# A nanobody against a bacterial HPt domain-containing protein

The target is a bacterial HPt domain-containing protein: MGILKSLEIDYSYDIVEEFLSHYTLMCDLMEPLIINLARHDRYGSNISELFRIFHNIKSAAGFMRLDPIIKLTTLAEEICGEARDLQGPANEDFVDWLLLLSDQFNRYKNDIENDAEFFSPLDANIVKIPQKLDV

The starting binder is a nanobody, numbered sequentially along its chain: QVQLQESGGGLVQAGGSLRLSCAASGTISDDLGMGWYRQAPGKEREFVAAIINGRIALYADSVKGRFTISRDNAKNTVYLQMNSLKPEDTAVYYCAVEDWLVANPGSIIYWGQGTQVTVSS

This is the structural model for those sequences.
């Protein structure tokens, strides 16, 4: 029994559909915000918005008990929280790392929608957290 | 085979502090997380804190600001400083080595035996 069917057993169909709609919207917003972190004039607003996106996903995944998503958003939120205290712009390593996160969140989305038995493995490069985030 | 040994648990009054230690019998790769989980009576084991890649400390929301995790790589030891303790912190605390970013079943590579923390009113 896959992830989607398990969620539909544990929660109402309407709750699962609302979660997936919200999750998809948050994922679609990530990449444009990430790319523009390299611009000094966009950094502050975009890092704050990314922090809010990861926090929102974490809260929703928490209600659904989706551990891989909770863990990835916990990491993303903490690093973005650190980044909000910086002047920016984001360096190349930080932008690339965030793009890996965005790709992983989309893989998790596909895993749910396709009723996969397990979530996809994490990209191994995500564990290589950048030491410095700004230029 | 690495073994994890916890110490520092005990009985403490609310508002008090404790420091837990977890010593590993061998070297733990920097790529792995070391951390703490806890299990209160009648509840599932829950995440408390982890330190990953020597770079970042992560905390459950319920303990953030009160607990501090640190790691001494030379001693293969992780510490959990617990301040402003509350009765709801009462649990058995387990040290764990985890591939923290591989969140499917089996992400915990090693578990400790656990140490009891009891916080009285």
């Amino acid at each position: 029994m896959g992830i989607l069917k398990s969620l539909e057993i544990d929660y109402s169909y309407d709750i699962v559909e609302e979660f997936l709609s919200h999750y998809t919207l948050m994922c679609d917003l990530m990449e444009p915000l990430i790319i523009n972190l390299a611009r000094h004039d966009r950094y502050g607003s975009n890092i704050s918005e990314l922090f809010r996106i990861f926090h929102n996903i974490k809260s929703a995944a928490g209600f659904m008990r989706l551990d891989p998503i909770i863990k990835l958003t916990t990491l993303a939120e903490e690093i973005c929280g650190e980044a909000r205290d910086l002047q920016g712009p984001a360096n190349e390593d930080f932008v690339d790392w965030l793009l890996l996160l965005s790709d992983q969140f989309n893989r998790y989305k596909n895993d749910i929608e396709n009723d996969a038995e397990f979530f996809s493995p994490l990209d191994a490069n995500i564990v290589k957290i950048p030491q410095k985030l700004d230029v | 085979q690495v073994q994890l040994q916890e110490s520092g648990g005990g009985l403490v009054q609310a508002g008090g502090s404790l420091r837990l230690s977890c010593a590993a019998s061998g070297t733990i790769s920097d790529d792995l997380g070391m951390g703490w989980y806890r299990q209160a009576p009648g509840k599932e084991r829950e995440f408390v804190a982890a330190i990953i890649n020597g770079r970042i400390a992560l905390y459950a929301d319920s303990v953030k600001g009160r607990f501090t995790i640190s790691r001494d790589n030379a001693k293969n030891t992780v510490y959990l400083q617990m301040n402003s303790l509350k009765p709801e912190d009462t649990a058995v605390y387990y040290c764990a080595v985890e591939d923290w970013l591989v969140a499917n079943p089996g992400s915990i590579i090693y578990w400790g035996q656990g140490t009891q923390v009891t916080v009285s009113s």

The binder's CDR2 lays Ile56 and Leu58 against a helical patch formed by target Leu75, Glu78 and Ile79. Beside them, binder Arg55 pairs with target Glu82, and Asn53 and Arg55 hydrogen-bond to the backbone of target Val127 and Pro130. In CDR3, Glu98 and Trp100 meet target Lys71, while framework residues Asp61 and Lys64 pair with target Lys58 and Glu78.

All structures and binding effects described here come from computation, not experiment. Each variant is built on the best design so far and compared with it, and edits always name binder residues.

## CDR3 and the helical patch

In E98F/A103G/N104H, the original Glu98 forms a salt bridge with target Lys71, Ala103 grazes Pro68, and Asn104 grazes Pro68, Phe118 and Phe119. The variant is predicted to be a severely compromised binder. No reliable complex emerges. Losing the charge pair is a plausible cause, though the other edits may contribute.

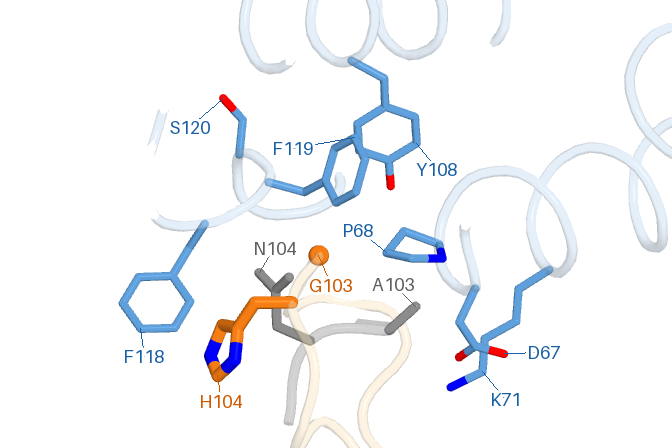
N104H and A103G near target Pro68, Phe118 and Phe119, with old side chains gray, new ones orange and target residues blue. Each close-up shows one of several predicted models, with close polar atoms joined by dashes; the text goes by what most predictions agree on, which may be fewer bonds.

G33A/I56V alters Gly33, which has no lasting target contact, and Ile56, which rests against target Glu78, Ile79 and Ile129. Predicted affinity rises, and both edits are carried forward. Val56 keeps those neighbors, Ala33 stays off the target, and binder Trp100 now reaches Leu75. The shorter side chain may let the surfaces settle together, or alanine may stiffen CDR1.

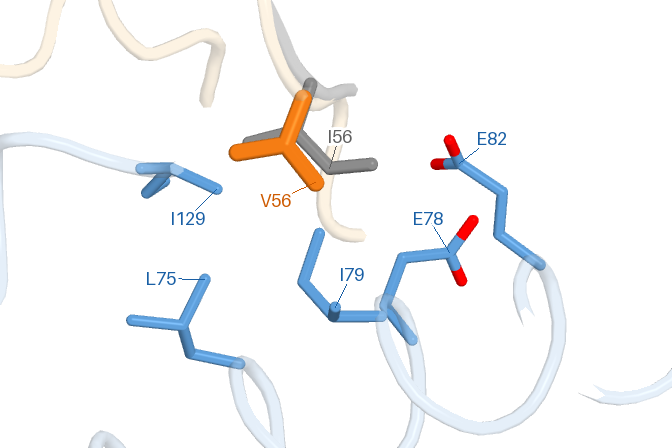
I56V among target Leu75, Glu78, Ile79 and Ile129.

N104K/P105M replaces Asn104, lightly touching target Asp67, Pro68, Lys71 and Phe118, and Pro105, which lies against Phe118. Under these edits, computed affinity moves downward. Neither new residue holds a contact. Proline restricts the backbone, so its removal may loosen this part of CDR3.

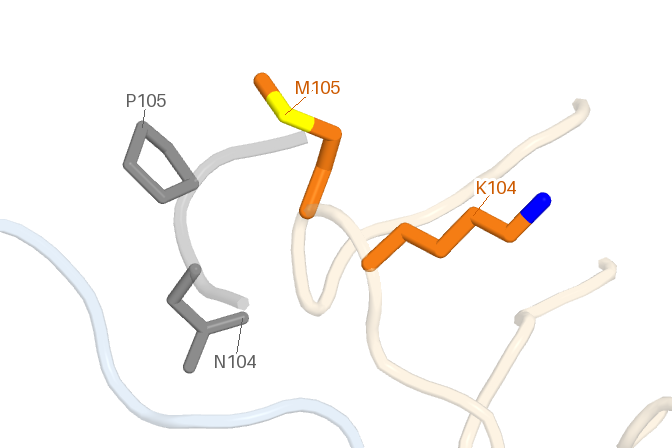
N104K and P105M, with the old binder laid onto the new pose.

## The margins of the interface

In D31N/L32Q/I52L, Asp31 brushes target Val127, Leu32 has no steady contact, and Ile52 brushes Val127 and Ile129. Should the binder carry these edits, its affinity is expected to rise, so all three are kept. Asn31 still brushes Val127, Gln32 stays clear, and Leu52 grazes only Ile129. These small shifts do not explain the gain.

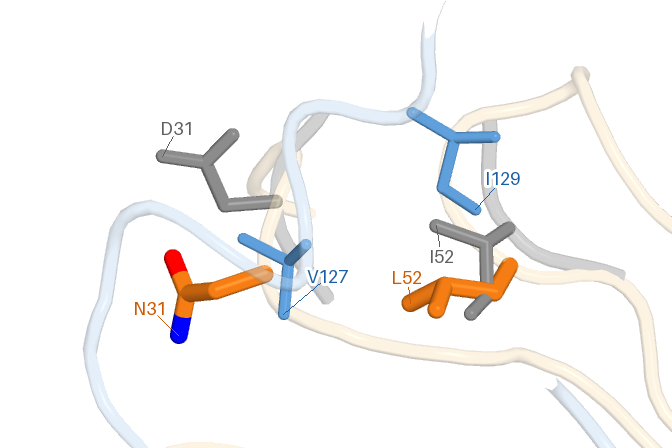
I52L and D31N beside target Val127 and Ile129.

V102I/I109L changes two CDR3 residues that make no persistent contact with the target. After these edits, the model suggests, the binder likely binds as before, and neither is adopted. The replacements also stay off the target, consistent with conservative swaps outside the interface.

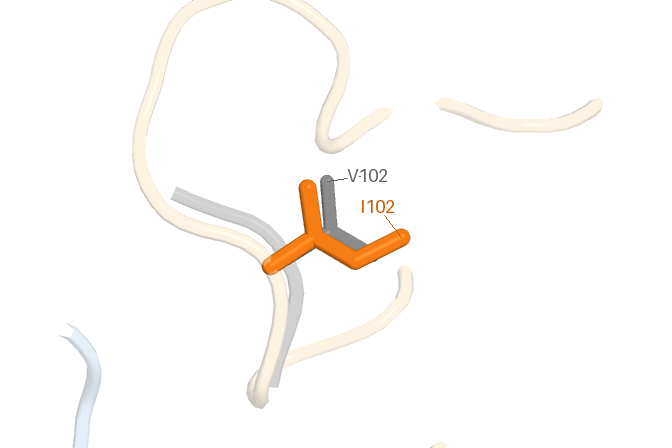
V102I, with no target residue close enough to draw.

L58H/N104M removes Leu58 from target Thr74, Leu75 and Glu78, and Asn104 from its light contacts around Pro68. Once these edits are made, the predicted interaction is badly undermined. His58 retains only Thr74, and Met104 lies against Asp67. Binder Val56 loses Ile129, both framework salt bridges break, and like charges approach: binder Lys64 to target Lys58, and binder Glu98 to target Asp67. Polar histidine probably covers the patch less well than leucine, allowing the binder to slip.

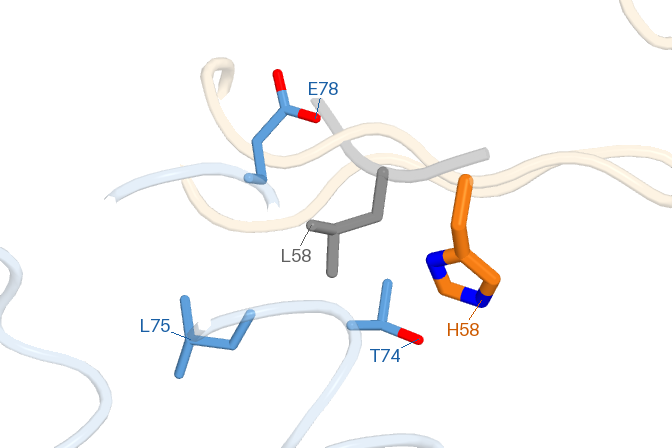
L58H against target Thr74, Leu75 and Glu78.

## The charge pairs and their neighbors

In N31D/R55V/L101M, Asn31 skims target Val127 and Leu101 rests on Ala124. Arg55 pairs with Glu82, leans on Ile129 and hydrogen-bonds to the Pro130 backbone. The variant behaves as a far weaker binder in the prediction, with no dependable placement on the target. Valine has neither arginine's charge nor its reach, making R55V the leading suspect.

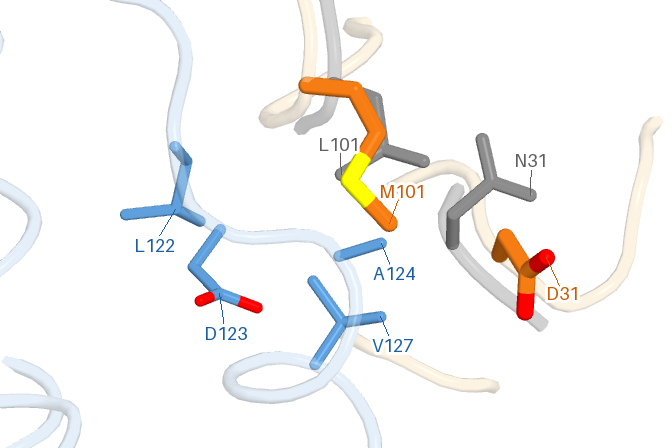
L101M and N31D near target Leu122, Ala124 and Val127.

N53K/R55K/N104R changes that same arginine, the peripheral Asn104, and Asn53, which hydrogen-bonds to the target's Val127 backbone. Modelled affinity falls steeply, and the binding position is again uncertain. Lysine preserves the charge at 55 but lacks the branched guanidinium group that can serve several partners. The loss of Asn53 or the added positive charge could matter as much.

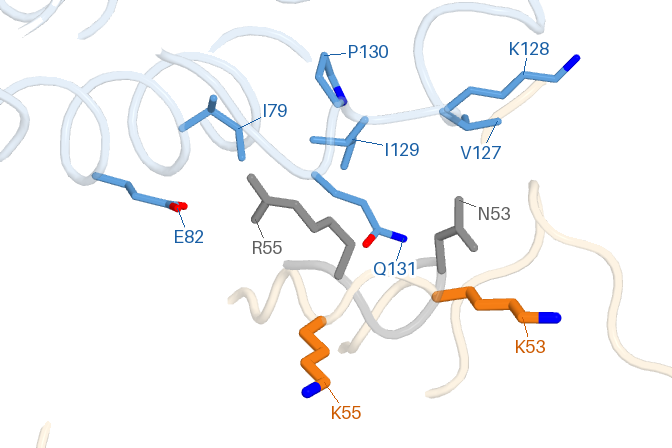
R55K and N53K near target Glu82, Val127, Ile129 and Pro130.

A57K/E98Y replaces Ala57, just touching target Glu78, and Glu98, which lies along Lys71 and pairs with its charge. Under these edits, predicted affinity moves sharply downward. No trustworthy complex is found. Like phenylalanine, tyrosine cannot supply the salt bridge, although Lys57 may also be responsible.

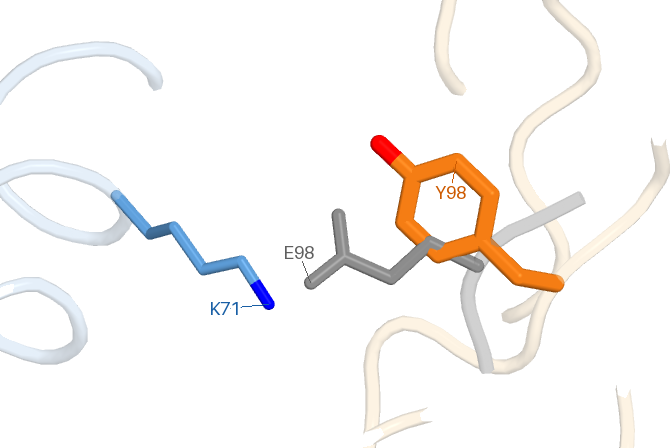
E98Y beside target Lys71.

L52M/A57L alters two slight contacts, Leu52 with target Ile129 and Ala57 with Glu78. With these edits, affinity is expected to fall a long way. Met52 presses on Val127 and Leu57 grazes Leu75, Glu78 and Ile129, but binder Val56 loses Leu75, Glu78 and Ile79. The new side chains seem to lever CDR2 off the helix.

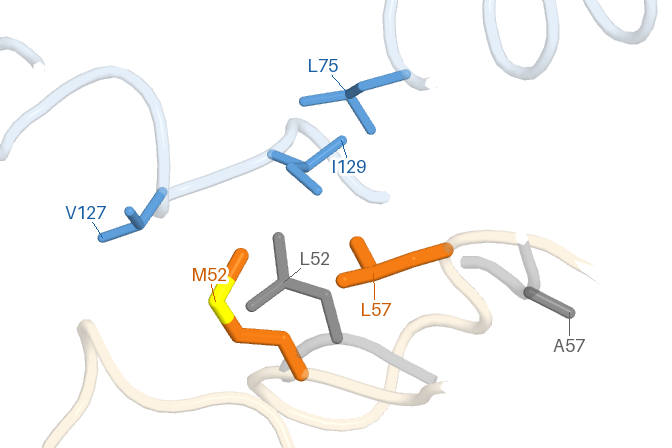
A57L and L52M near target Leu75, Val127 and Ile129.

## The surface between Leu75 and Val127

In V56P/W100Y/N104D, Val56 sits among target Leu75, Glu78, Ile79 and Ile129, Trp100 spans Lys71, Leu75 and Leu122, and Asn104 is peripheral. After these edits, the binder is predicted to bind much more loosely. The complex cannot be modelled with confidence. Proline may distort CDR2 and tyrosine offers less surface than tryptophan, so two central contacts could suffer at once.

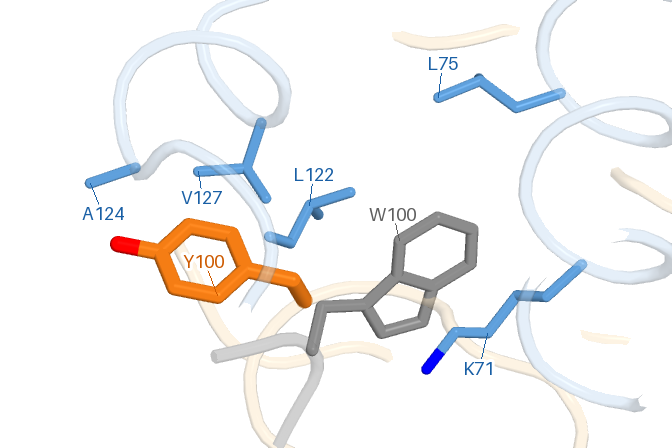
W100Y near target Lys71, Leu75 and Leu122, with the variant laid onto the earlier design's pose.

N31L/A57K enlarges Asn31 and Ala57, which lightly touch target Val127 and Glu78, respectively. Once the edits are made, the computed interaction is greatly weakened. Leu31 settles on Val127, and binder Leu52 engages Val127 and Ile129. However, Lys57 only grazes Glu78, forming no salt bridge, and binder Val56 loses that residue. As with Leu57, bulk at 57 may unseat its neighbor.

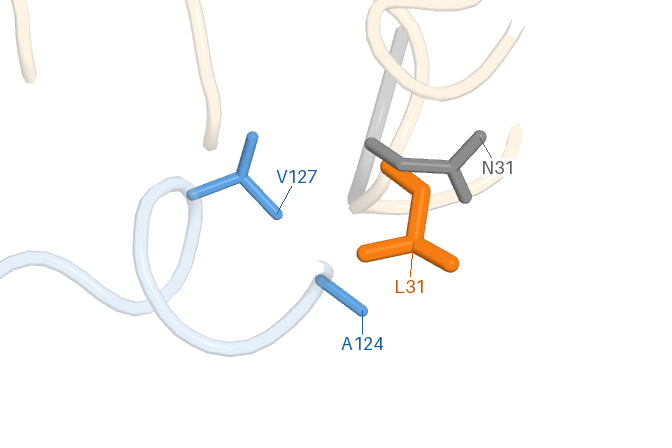
N31L beside target Ala124 and Val127.

M34I/V102I changes Met34 in CDR1 and Val102 in CDR3, neither in steady contact with the target. This variant is predicted to be an improved binder, and both edits are carried forward. Both isoleucines stay off the target, while binder Leu52 takes over the Leu75 contact from Val56. The effect is presumably indirect. The earlier neutral variant containing V102I hints at Ile34, but it also carried I109L, so the credit remains uncertain.

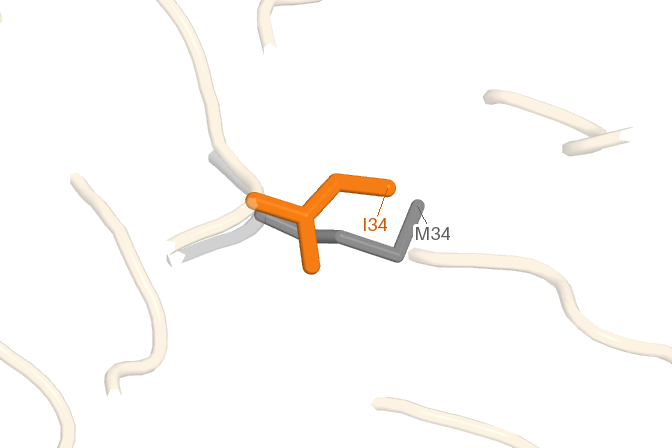
M34I, with no target residue close enough to draw.

## Around Glu82 and the target's C-terminal loop

D30F/V56R replaces Asp30, which skims target Val127, and Val56, nestled against Glu78, Ile79 and Ile129. Modelled affinity falls. Phe30 covers Val127 and Lys128, and Arg56 keeps Ile79 and Ile129 while pairing with Glu82. Binder Arg55, however, loses Glu82, Ile129 and its hydrogen bond to Pro130. The new arginine appears to displace a better-connected one.

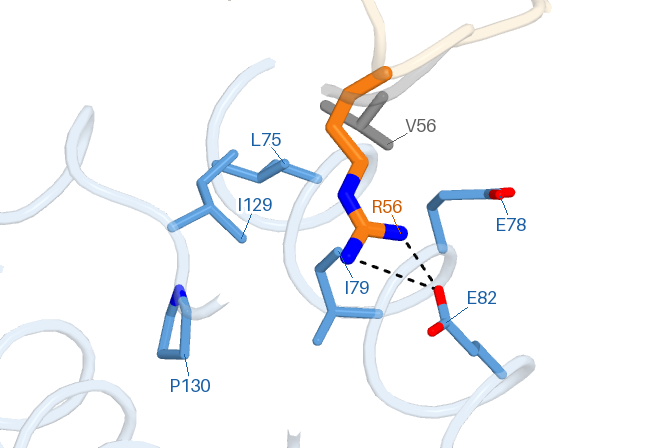
V56R among target Glu78, Ile79, Glu82 and Ile129.

R55G/L101V removes the side chain that engages target Glu82, Ile129 and Pro130, and shortens Leu101, which rests on Ala124. Under these edits, predicted affinity drops substantially. Val101 keeps Ala124 and gains a backbone hydrogen bond with Leu122, but Gly55 holds nothing. Binder Leu52 also loses Leu75, Asn53 loses its bond to Val127, and Val56 loses Glu78. Arg55 thus seems to anchor much of CDR2.

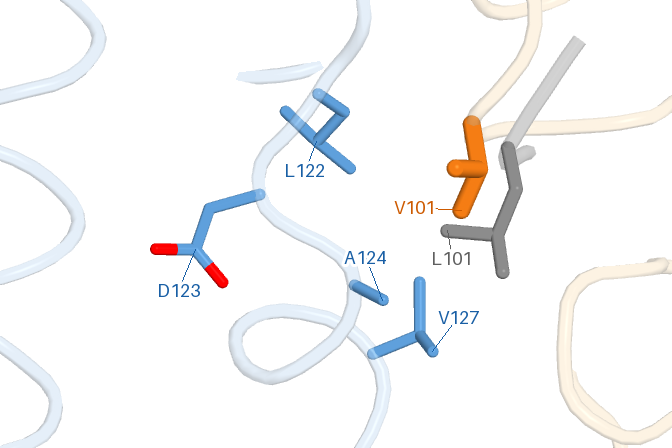
L101V near target Leu122, Asp123 and Ala124.

In N31Y/W100M, Asn31 brushes target Val127, and Trp100 lies across Lys71, Leu75 and Leu122. Should the binder carry these edits, its affinity is expected to be far lower. Tyr31 still only brushes Val127, and Met100 trades the tryptophan's partners for Val127. Binder Glu98 moves against Lys71, but Leu52 loses Leu75. A thin, flexible side chain probably cannot replace the broad indole ring.

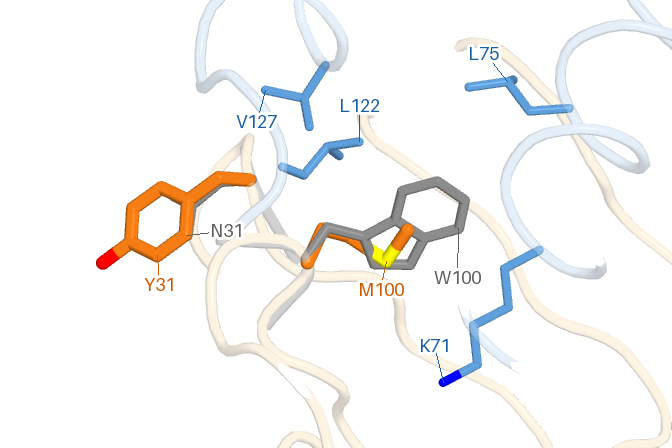
W100M and N31Y near target Lys71, Leu75, Leu122 and Val127.

## What the target wants from a binder

The best design overall carries D31N/L32Q/G33A/M34I/I52L/I56V/V102I. It is predicted to bind far better than the start, with a confidently modelled interface.

Its sequence is: QVQLQESGGGLVQAGGSLRLSCAASGTISDNQAIGWYRQAPGKEREFVAAILNGRVALYADSVKGRFTISRDNAKNTVYLQMNSLKPEDTAVYYCAVEDWLIANPGSIIYWGQGTQVTVSS

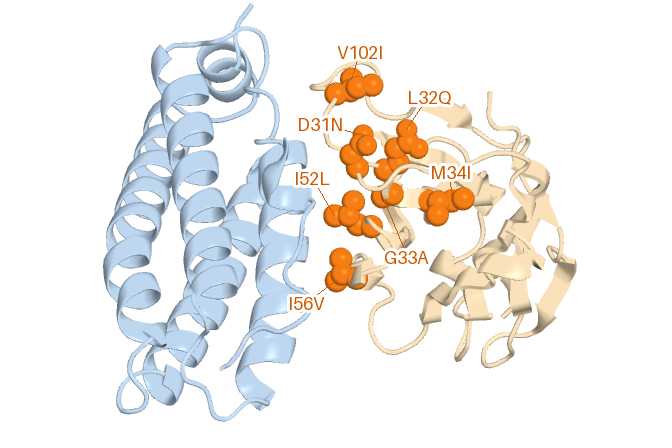
The final complex, with the target pale blue, the binder pale orange and side chains that differ from the start as orange spheres.

Because the edits came in groups, preferences at single positions are inferences. The predictions favor aliphatic side chains in the binder's CDR2: Leu52 on target Leu75, a compact Val56 against Glu78, Ile79 and Ile129, and Leu58 across Thr74, Leu75 and Glu78. In CDR3, they favor the large aromatic Trp100 across target Lys71, Leu75 and Leu122, supported by Leu101 on Ala124 and Pro105 on Phe118.

Around this core, they favor Arg55 for target Glu82 and the Pro130 backbone, Asn53 for the Val127 backbone, and an acidic residue at 98 for Lys71. Binder Asp61 and Lys64 keep their pairings with target Lys58 and Glu78, although Asp61 also lies near the like-charged Glu77.

The predictions discourage bulk at binder positions 31 and 57, proline or arginine at 56, histidine at 58, and replacing Arg55, Glu98 or Trp100. No variant that changed Asn104 helped. Modest edits in and around the loops fare best, and a new contact is a poor trade when it displaces the CDR2 anchors.